Q: The target is a DUF5133 domain-containing protein from an unclassified Streptomyces: MITPPPQTLRALLARYAEACVRMLEADTAARRRVVQDTAYTLCVATGTCDIKDALAEADRLLAEGRSDASVRRPGAGRDQAGQTLVA

The starting nanobody, numbered sequentially, is: QVQLQESGGGLVQAGGSLRLSCAASGSIFSILRTGWYRQAPGKLRELVAAIYVARDTHYADSVKGRFTISRDNAKNTVYLQMNSLKAEDTAVYYCNALGFISDRLEMYWGQGTQVTVSS

Folding the sequences together gives this model.
């Protein structure tokens, strides 16, 4: 089982969120396909079978990395990754 | 039920600053993206700034370097700090959030707050 890099997970989450926004703004076959494709990619990257499990696993993986690197800058570092992905 | 409450709009002189707030009320499980949009008279609504669950941000070119979006998870609030305001920034600003309620992915909009930049 290969864990994707944190930046890859962050990018996939952003792409999924944008696809969802665009589809909800105007529901077209092309926009639905982008939602499906980004959801599938998240599932593959997280080793899960559906989007809600994928989002939960992504949150867990990012929180795991956050605990090791939660404060990266002296006096100003802050970890924002793990608090809103919980389903 | 989830509602977004916007605040911080008003009248400000060119070169001035305003801080808009968008507070979510109700039960929200996960917010994947929060955005600020604006609509000026006679123009289409446009995205100004967005912040994603993993802290990535996006800004429209017209506001880069002047506006900053941020999120306070303890208060369940997203802010838009608007500096160096120009007359062209005059618009109704809307908050928008994408997230889950129970098992449903939904998108919510605020009612809008007027920002007027005078010369």
């Amino acid at each position: 089982m290969i864990t994707p890099p944190p930046q890859t997970l962050r990018a996939l989450l952003a792409r999924y969120a944008e696809a969802c926004v665009r589809m909800l703004e105007a529901d077209t076959a092309a926009r639905r396909r982008v939602v499906q494709d980004t959801a599938y990619t998240l599932c593959v990257a997280t080793g899960t079978c559906d989007i809600k499990d994928a989002l939960a696993e992504a949150d867990r993986l990012l929180a795991e990395g956050r605990s090791d690197a939660s404060v990266r800058r002296p006096g100003a570092g802050r970890d924002q990754a793990g608090q809103t992905l919980v389903a | 039920q989830v509602q977004l409450q916007e605040s911080g709009g008003g009248l400000v002189q060119a070169g001035g600053s305003l801080r808009l707030s968008c507070a979510a009320s109700g039960s929200i499980f996960s917010i994947l993206r929060t955005g600020w949009y604006r609509q000026a008279p006679g123009k289409l609504r446009e995205l100004v700034a967005a912040i994603y669950v993993a802290r990535d941000t996006h800004y429209a070119d017209s506001v880069k370097g002047r506006f900053t979006i941020s999120r306070d998870n303890a208060k369940n609030t997203v802010y838009l700090q608007m500096n160096s305001l120009k007359a062209e920034d005059t618009a109704v600003y809307y908050c928008n959030a994408l997230g889950f309620i129970s098992d449903r992915l939904e998108m919510y909009w605020g009612q809008g707050t007027q920002v007027t930049v005078s010369s």

A: Every structure and outcome here comes from prediction, with no affinity measured.

Q: How does Y52A+V53T fare in the nanobody's CDR2?

A: It is strongly disfavored by the calculation. Binder Tyr52 rests against target Ala14, Ala17 and Glu18, hydrogen-bonding to the last, while Val53 meets target Leu13. The mutant cannot be placed reliably, perhaps because both changes remove nonpolar surface.

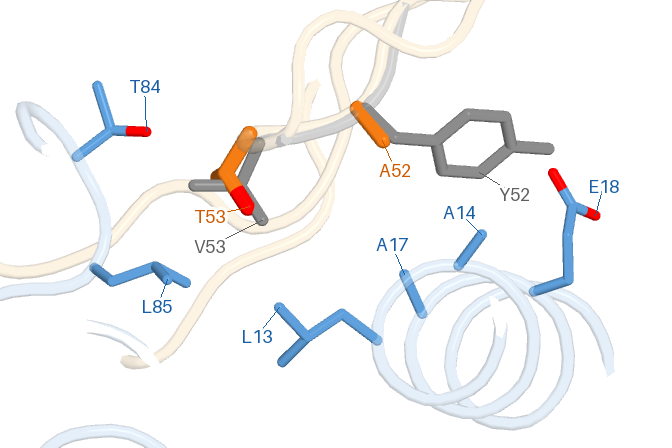
Y52A+V53T on the earlier pose near target Leu13, Ala17 and Glu18, with old side chains gray, new ones orange and target residues blue. Each close-up shows one of several predicted models, with close polar atoms joined by dashes; the discussion ignores those that don't recur across predictions.

Q: What about Y52F+D56A?

A: This mutant outperforms in silico and becomes the working design. The pose shifts: binder Phe52 gives up the Glu18 hydrogen bond and lies against target Leu13 and Ala17, which suit a nonpolar ring. Ala56 grazes target Leu62, binder Ala54 moves from target Arg10 to Asp59, and framework Arg45 gains a salt bridge with target Glu25. Neither mutation can be credited alone.

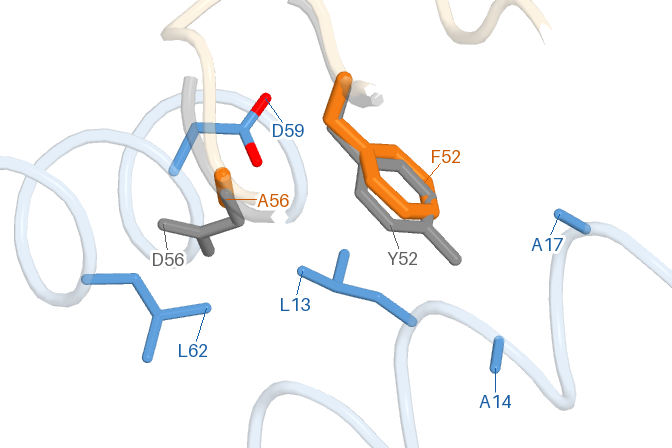
Y52F+D56A near target Leu13, Ala17 and Leu62, with the old binder on the new pose.

Q: And A54E?

A: It underperforms badly in silico. Binder Ala54 sits against target Asp59 and hydrogen-bonds to it through the backbone. Glutamate would bring like charges together, which may explain why no dependable pose emerges.

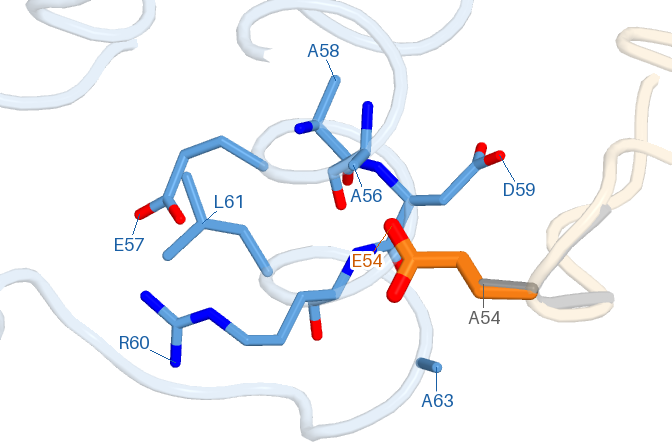
A54E on the earlier pose near target Asp59.

Q: What does R55G+M107A do?

A: The calculation disfavors it. In CDR3, binder Met107 covers target Val21, Leu24 and Glu25, whereas alanine only skims Leu24. Binder Trp109 picks up Val21, apparently without making up the loss. Arg55 has no lasting contact to lose, and Gly55 just brushes target Arg66.

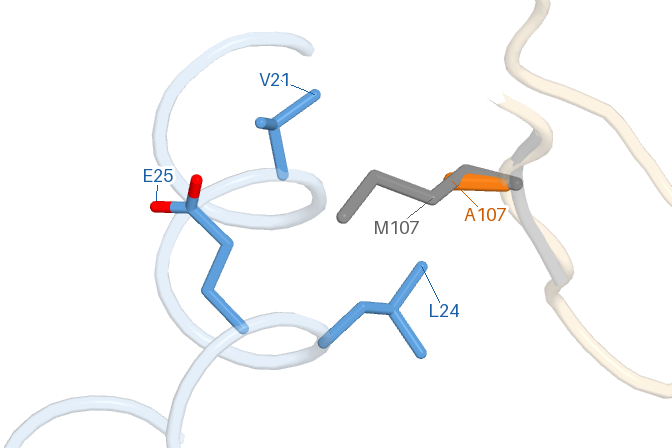
M107A beside target Val21, Leu24 and Glu25.

Q: And R55G+L105V?

A: The result is essentially unchanged, so the working design stays. Despite a shifted pose, binder Val105 keeps leucine's contacts with target Cys20 and Leu24. Since R55G is tolerated here, M107A is the likelier cause of the previous loss.

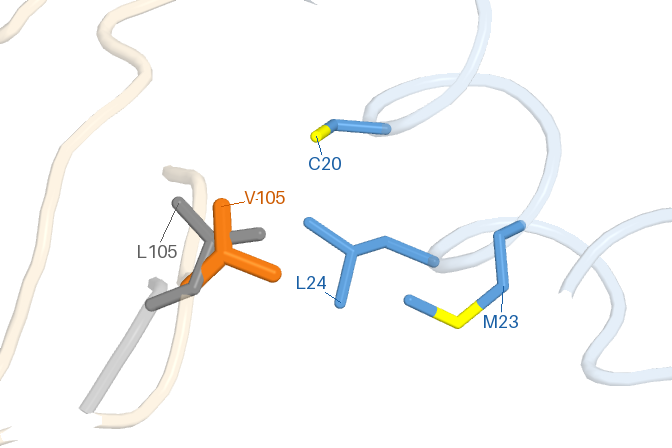
L105V near target Cys20 and Leu24, with the old binder on the new pose.

Q: How does E106L+M107F compare?

A: It falls far behind in silico. Binder Glu106 only grazes target Leu24, while Met107 lies across Val21, Leu24 and Glu25. No trustworthy complex is predicted. A rigid ring may fit worse than flexible methionine, though either mutation could be responsible.

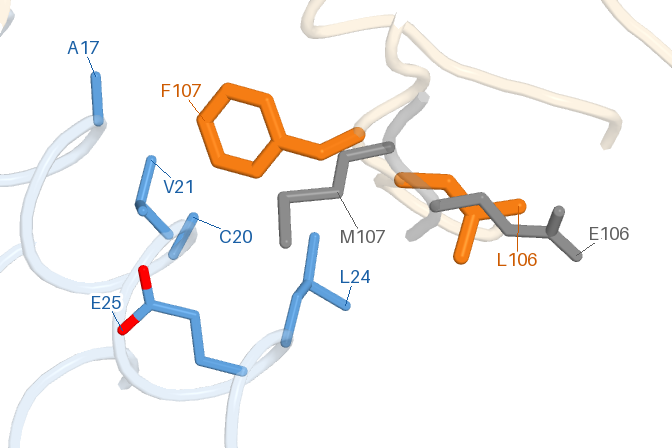
E106L+M107F near target Val21, Leu24 and Glu25.

Q: What happens with H58V?

A: The calculation is indifferent, and histidine stays. Binder His58 leans on target Ala14 and valine scarcely reaches it, so that contact seems to matter little.

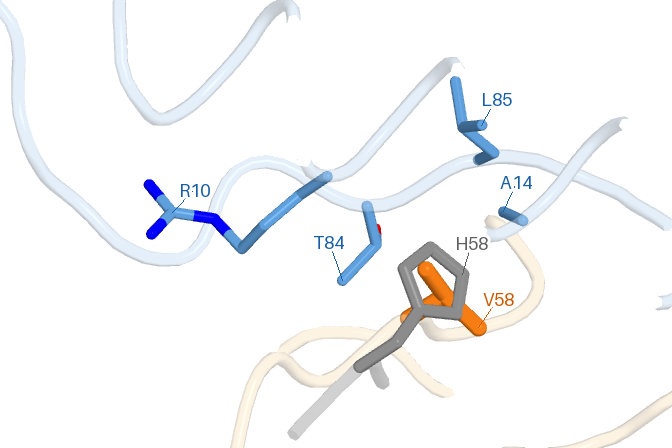
H58V near target Arg10 and Ala14.

Q: And L32I+M107F?

A: This pair is heavily disfavored by the calculation. Binder Leu32, in CDR1, meets target Tyr16 and Leu55, and Met107 covers the Val21 and Leu24 patch. The mutant has no reliable placement. M107F now features in both such losses at this position, which casts suspicion on it without clearing L32I.

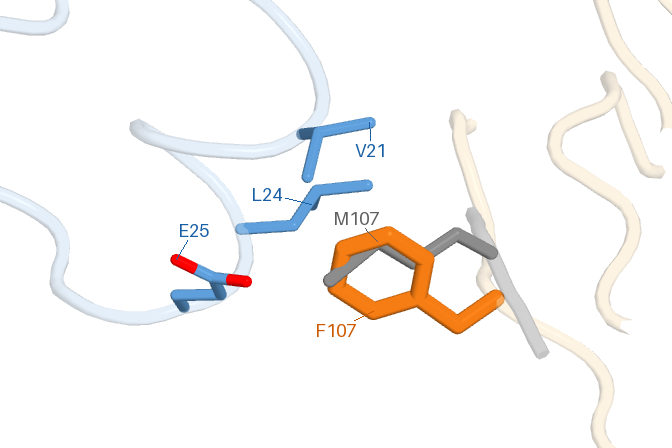
M107F beside target Val21, Leu24 and Glu25.

Q: What about H58D+R104K?

A: It comes out about level and is not carried forward. Binder Asp58 loosens the contact with target Ala14, as valine does. Neither arginine nor lysine at binder position 104 engages the target consistently.

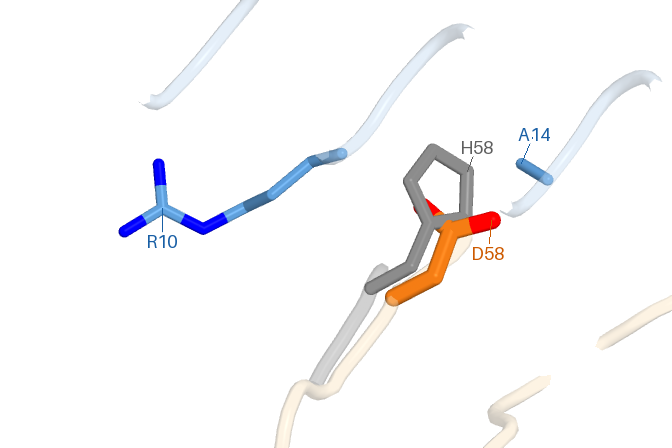
H58D near target Arg10 and Ala14.

Q: How does F100G+R104S fare?

A: It underperforms by a wide margin in silico. Binder Phe100 lies against target Lys52, whose long carbon chain can support a ring, and the mutant's pose is uncertain. Arg104 has no stable contact, so losing the ring, or loosening CDR3 with glycine, is the more plausible cause.

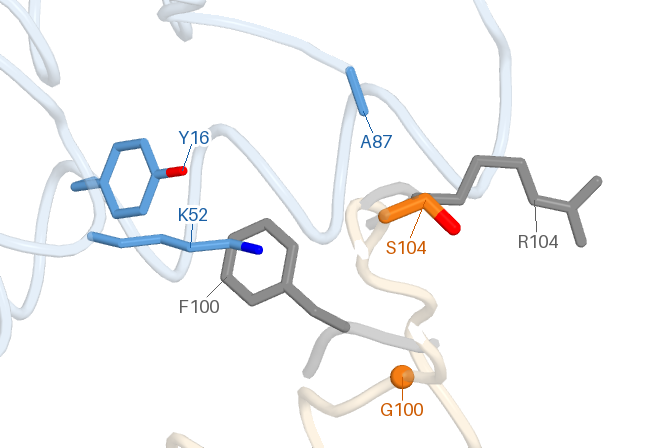
F100G+R104S on the earlier pose near target Tyr16 and Lys52.

Q: And F100K alone?

A: The calculation strongly disfavors it. It replaces the ring beside target Lys52 with another positive charge, and no convincing pose results. Together with the glycine mutant, this suggests that the position needs nonpolar bulk.

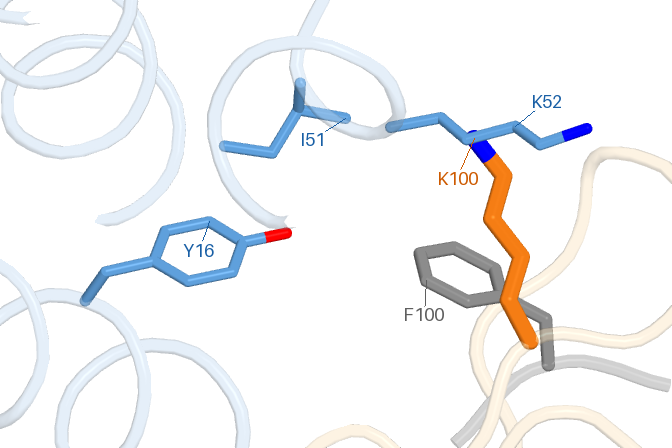
F100K near target Tyr16, Ile51 and Lys52.

Q: What does M107W do?

A: It underperforms severely in silico. Methionine's fit over target Val21, Leu24 and Glu25 gives way to an unreliable pose. This single mutation supports the inference that aromatic rings are too bulky or rigid here.

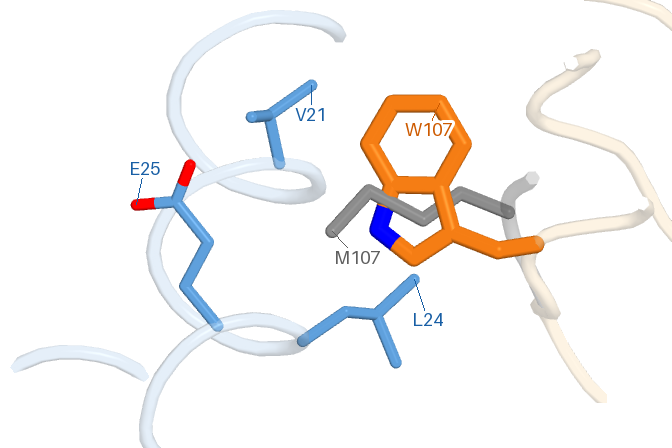
M107W beside target Val21, Leu24 and Glu25.

Q: And L32W?

A: It is favored by the calculation and joins the working design. Binder Trp32 keeps leucine's contacts with target Tyr16 and Leu55 and adds Ala17. The broad ring probably covers this nonpolar patch more fully, although binder Leu98 loses touch with target Cys20.

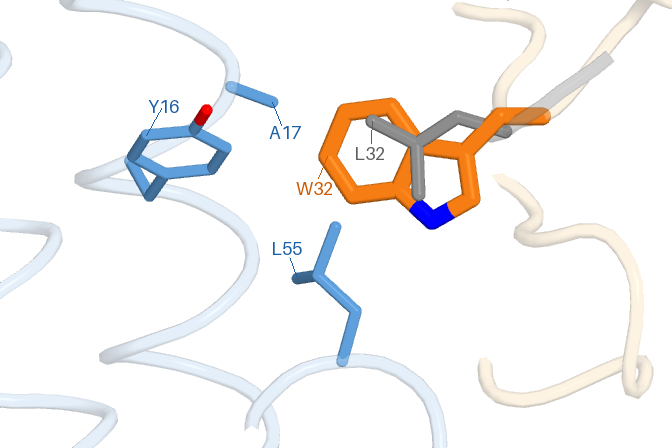
L32W among target Tyr16, Ala17 and Leu55.

Q: How about R55Q+L98F?

A: The mutant is sharply disfavored by the calculation. Binder Leu98, in CDR3, sits against target Ala17 and Val21, while Arg55 has no regular partner. The complex cannot be modelled with confidence. Crowding by phenylalanine is a likely cause, though that mutation is not isolated.

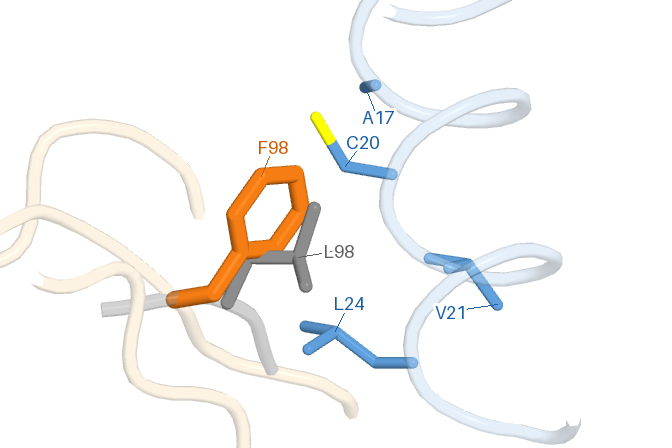
L98F near target Ala17, Cys20 and Val21.

Q: What happens with N96H?

A: It makes little difference in silico and is set aside. Asparagine and histidine both just brush target Val21. Binder Trp32 gains a contact with target Cys20, without evident benefit.

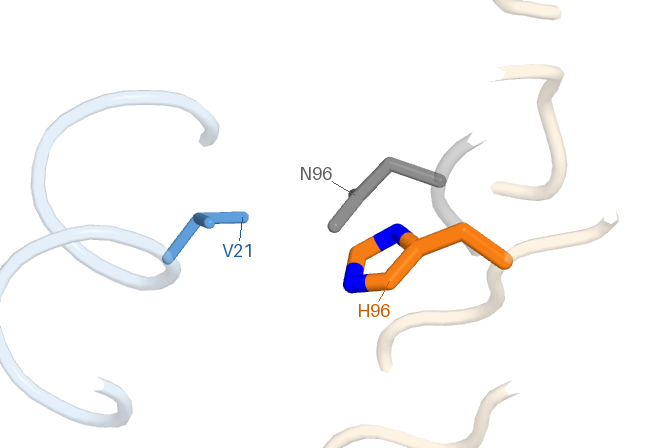
N96H beside target Val21.

Q: And N96P+S102K?

A: It greatly underperforms in silico, with no credible pose. Binder Asn96 and Ser102 only skim target Val21 and Lys52 respectively, so lost contacts explain little. Proline might distort the base of CDR3, or the new lysine might be repelled by Lys52.

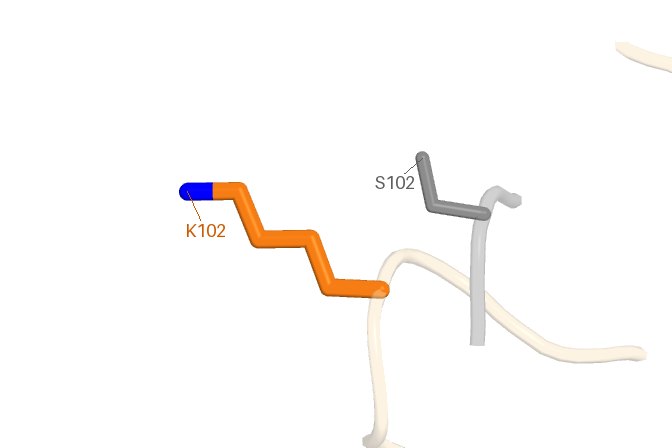
S102K on the earlier pose, with no target residue close enough to draw.

Q: What about L98H?

A: The calculation disfavors it heavily. Leucine's firm contact with target Ala17 and Val21 becomes a glancing one with those residues and Cys20. The pose shifts, and binder Tyr37 loses target Glu18, though Ser102 gains a backbone hydrogen bond to target Lys52. A polar ring seems ill suited to this nonpolar spot.

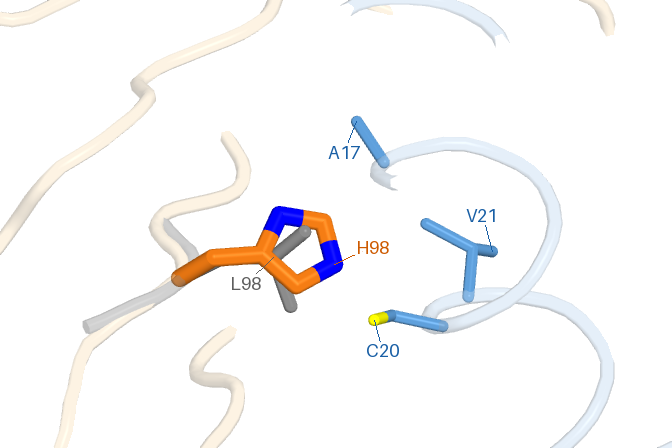
L98H near target Ala17, Cys20 and Val21, with the old binder on the new pose.

Q: How does V53R+A54G compare?

A: It outperforms in silico and becomes the working design. Binder Gly54 hydrogen-bonds through its backbone to target Asp59 as well as Arg66, whereas Ala54 bonds to Arg66 and simply rests against Asp59. Arg53, like valine, only grazes Asp59, though its charge is complementary. As the pose shifts, binder Leu98 regains target Cys20 and Ser102 hydrogen-bonds to target Lys52. Glycine may let the loop settle closer, but the two mutations' effects cannot be separated.

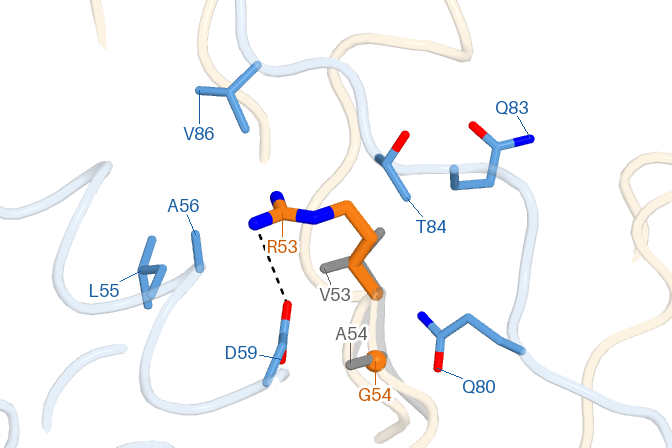
V53R+A54G near target Leu55 and Asp59, with the old binder on the new pose.

Q: And A56L?

A: It is disfavored by the calculation. Binder Leu56 keeps alanine's contact with target Leu62 and adds Arg10. The contacts do not explain the drop, though the larger side chain may be cramped.

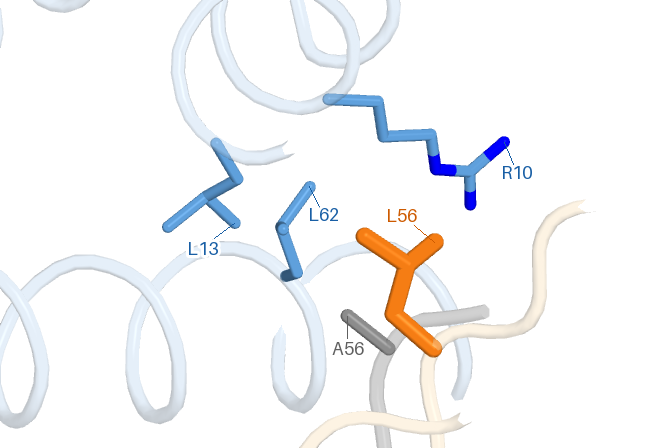
A56L near target Arg10, Leu13 and Leu62.

Q: Which design is best overall?

A: The one carrying L32W+Y52F+V53R+A54G+D56A, which far outperforms the start in silico and has a confidently predicted interface: QVQLQESGGGLVQAGGSLRLSCAASGSIFSIWRTGWYRQAPGKLRELVAAIFRGRATHYADSVKGRFTISRDNAKNTVYLQMNSLKAEDTAVYYCNALGFISDRLEMYWGQGTQVTVSS

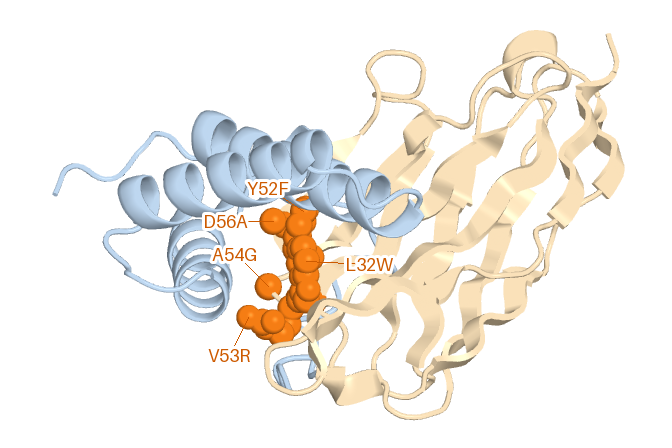
The final complex, with the target pale blue, the binder pale orange and side chains that differ from the start as orange spheres.

Q: What does this target want from a binder?

A: The predictions favor well-fitted nonpolar side chains against its helices. Binder Trp32 covers target Tyr16, Ala17, Cys20 and Leu55, Phe52 meets Leu13 and Ala17, and Phe100 lies against Lys52 and Leu55. Aliphatic side chains suit the target's Ala17, Cys20, Val21 and Leu24 patch: leucine at binder position 98, leucine or valine at 105, and methionine at 107.

Around that core, the predictions favor small residues, with binder Gly54 hydrogen-bonding to target Asp59 and Arg66, and Ala56 beside Leu62. The final model also has salt bridges from binder Arg45 to target Glu25 and from binder Asp103 to target Lys52, plus a hydrogen bond from binder Tyr37 to target Glu18, although none of these binder residues is mutated to test its role.

The calculation argues against glutamate at binder position 54, leucine at 56, histidine at 98, lysine at 100 and tryptophan at 107. Paired mutations also cast doubt on alanine at 52 or 107, glycine at 100, and phenylalanine at 98 or 107. Positions 55, 58 and 104 appear more forgiving.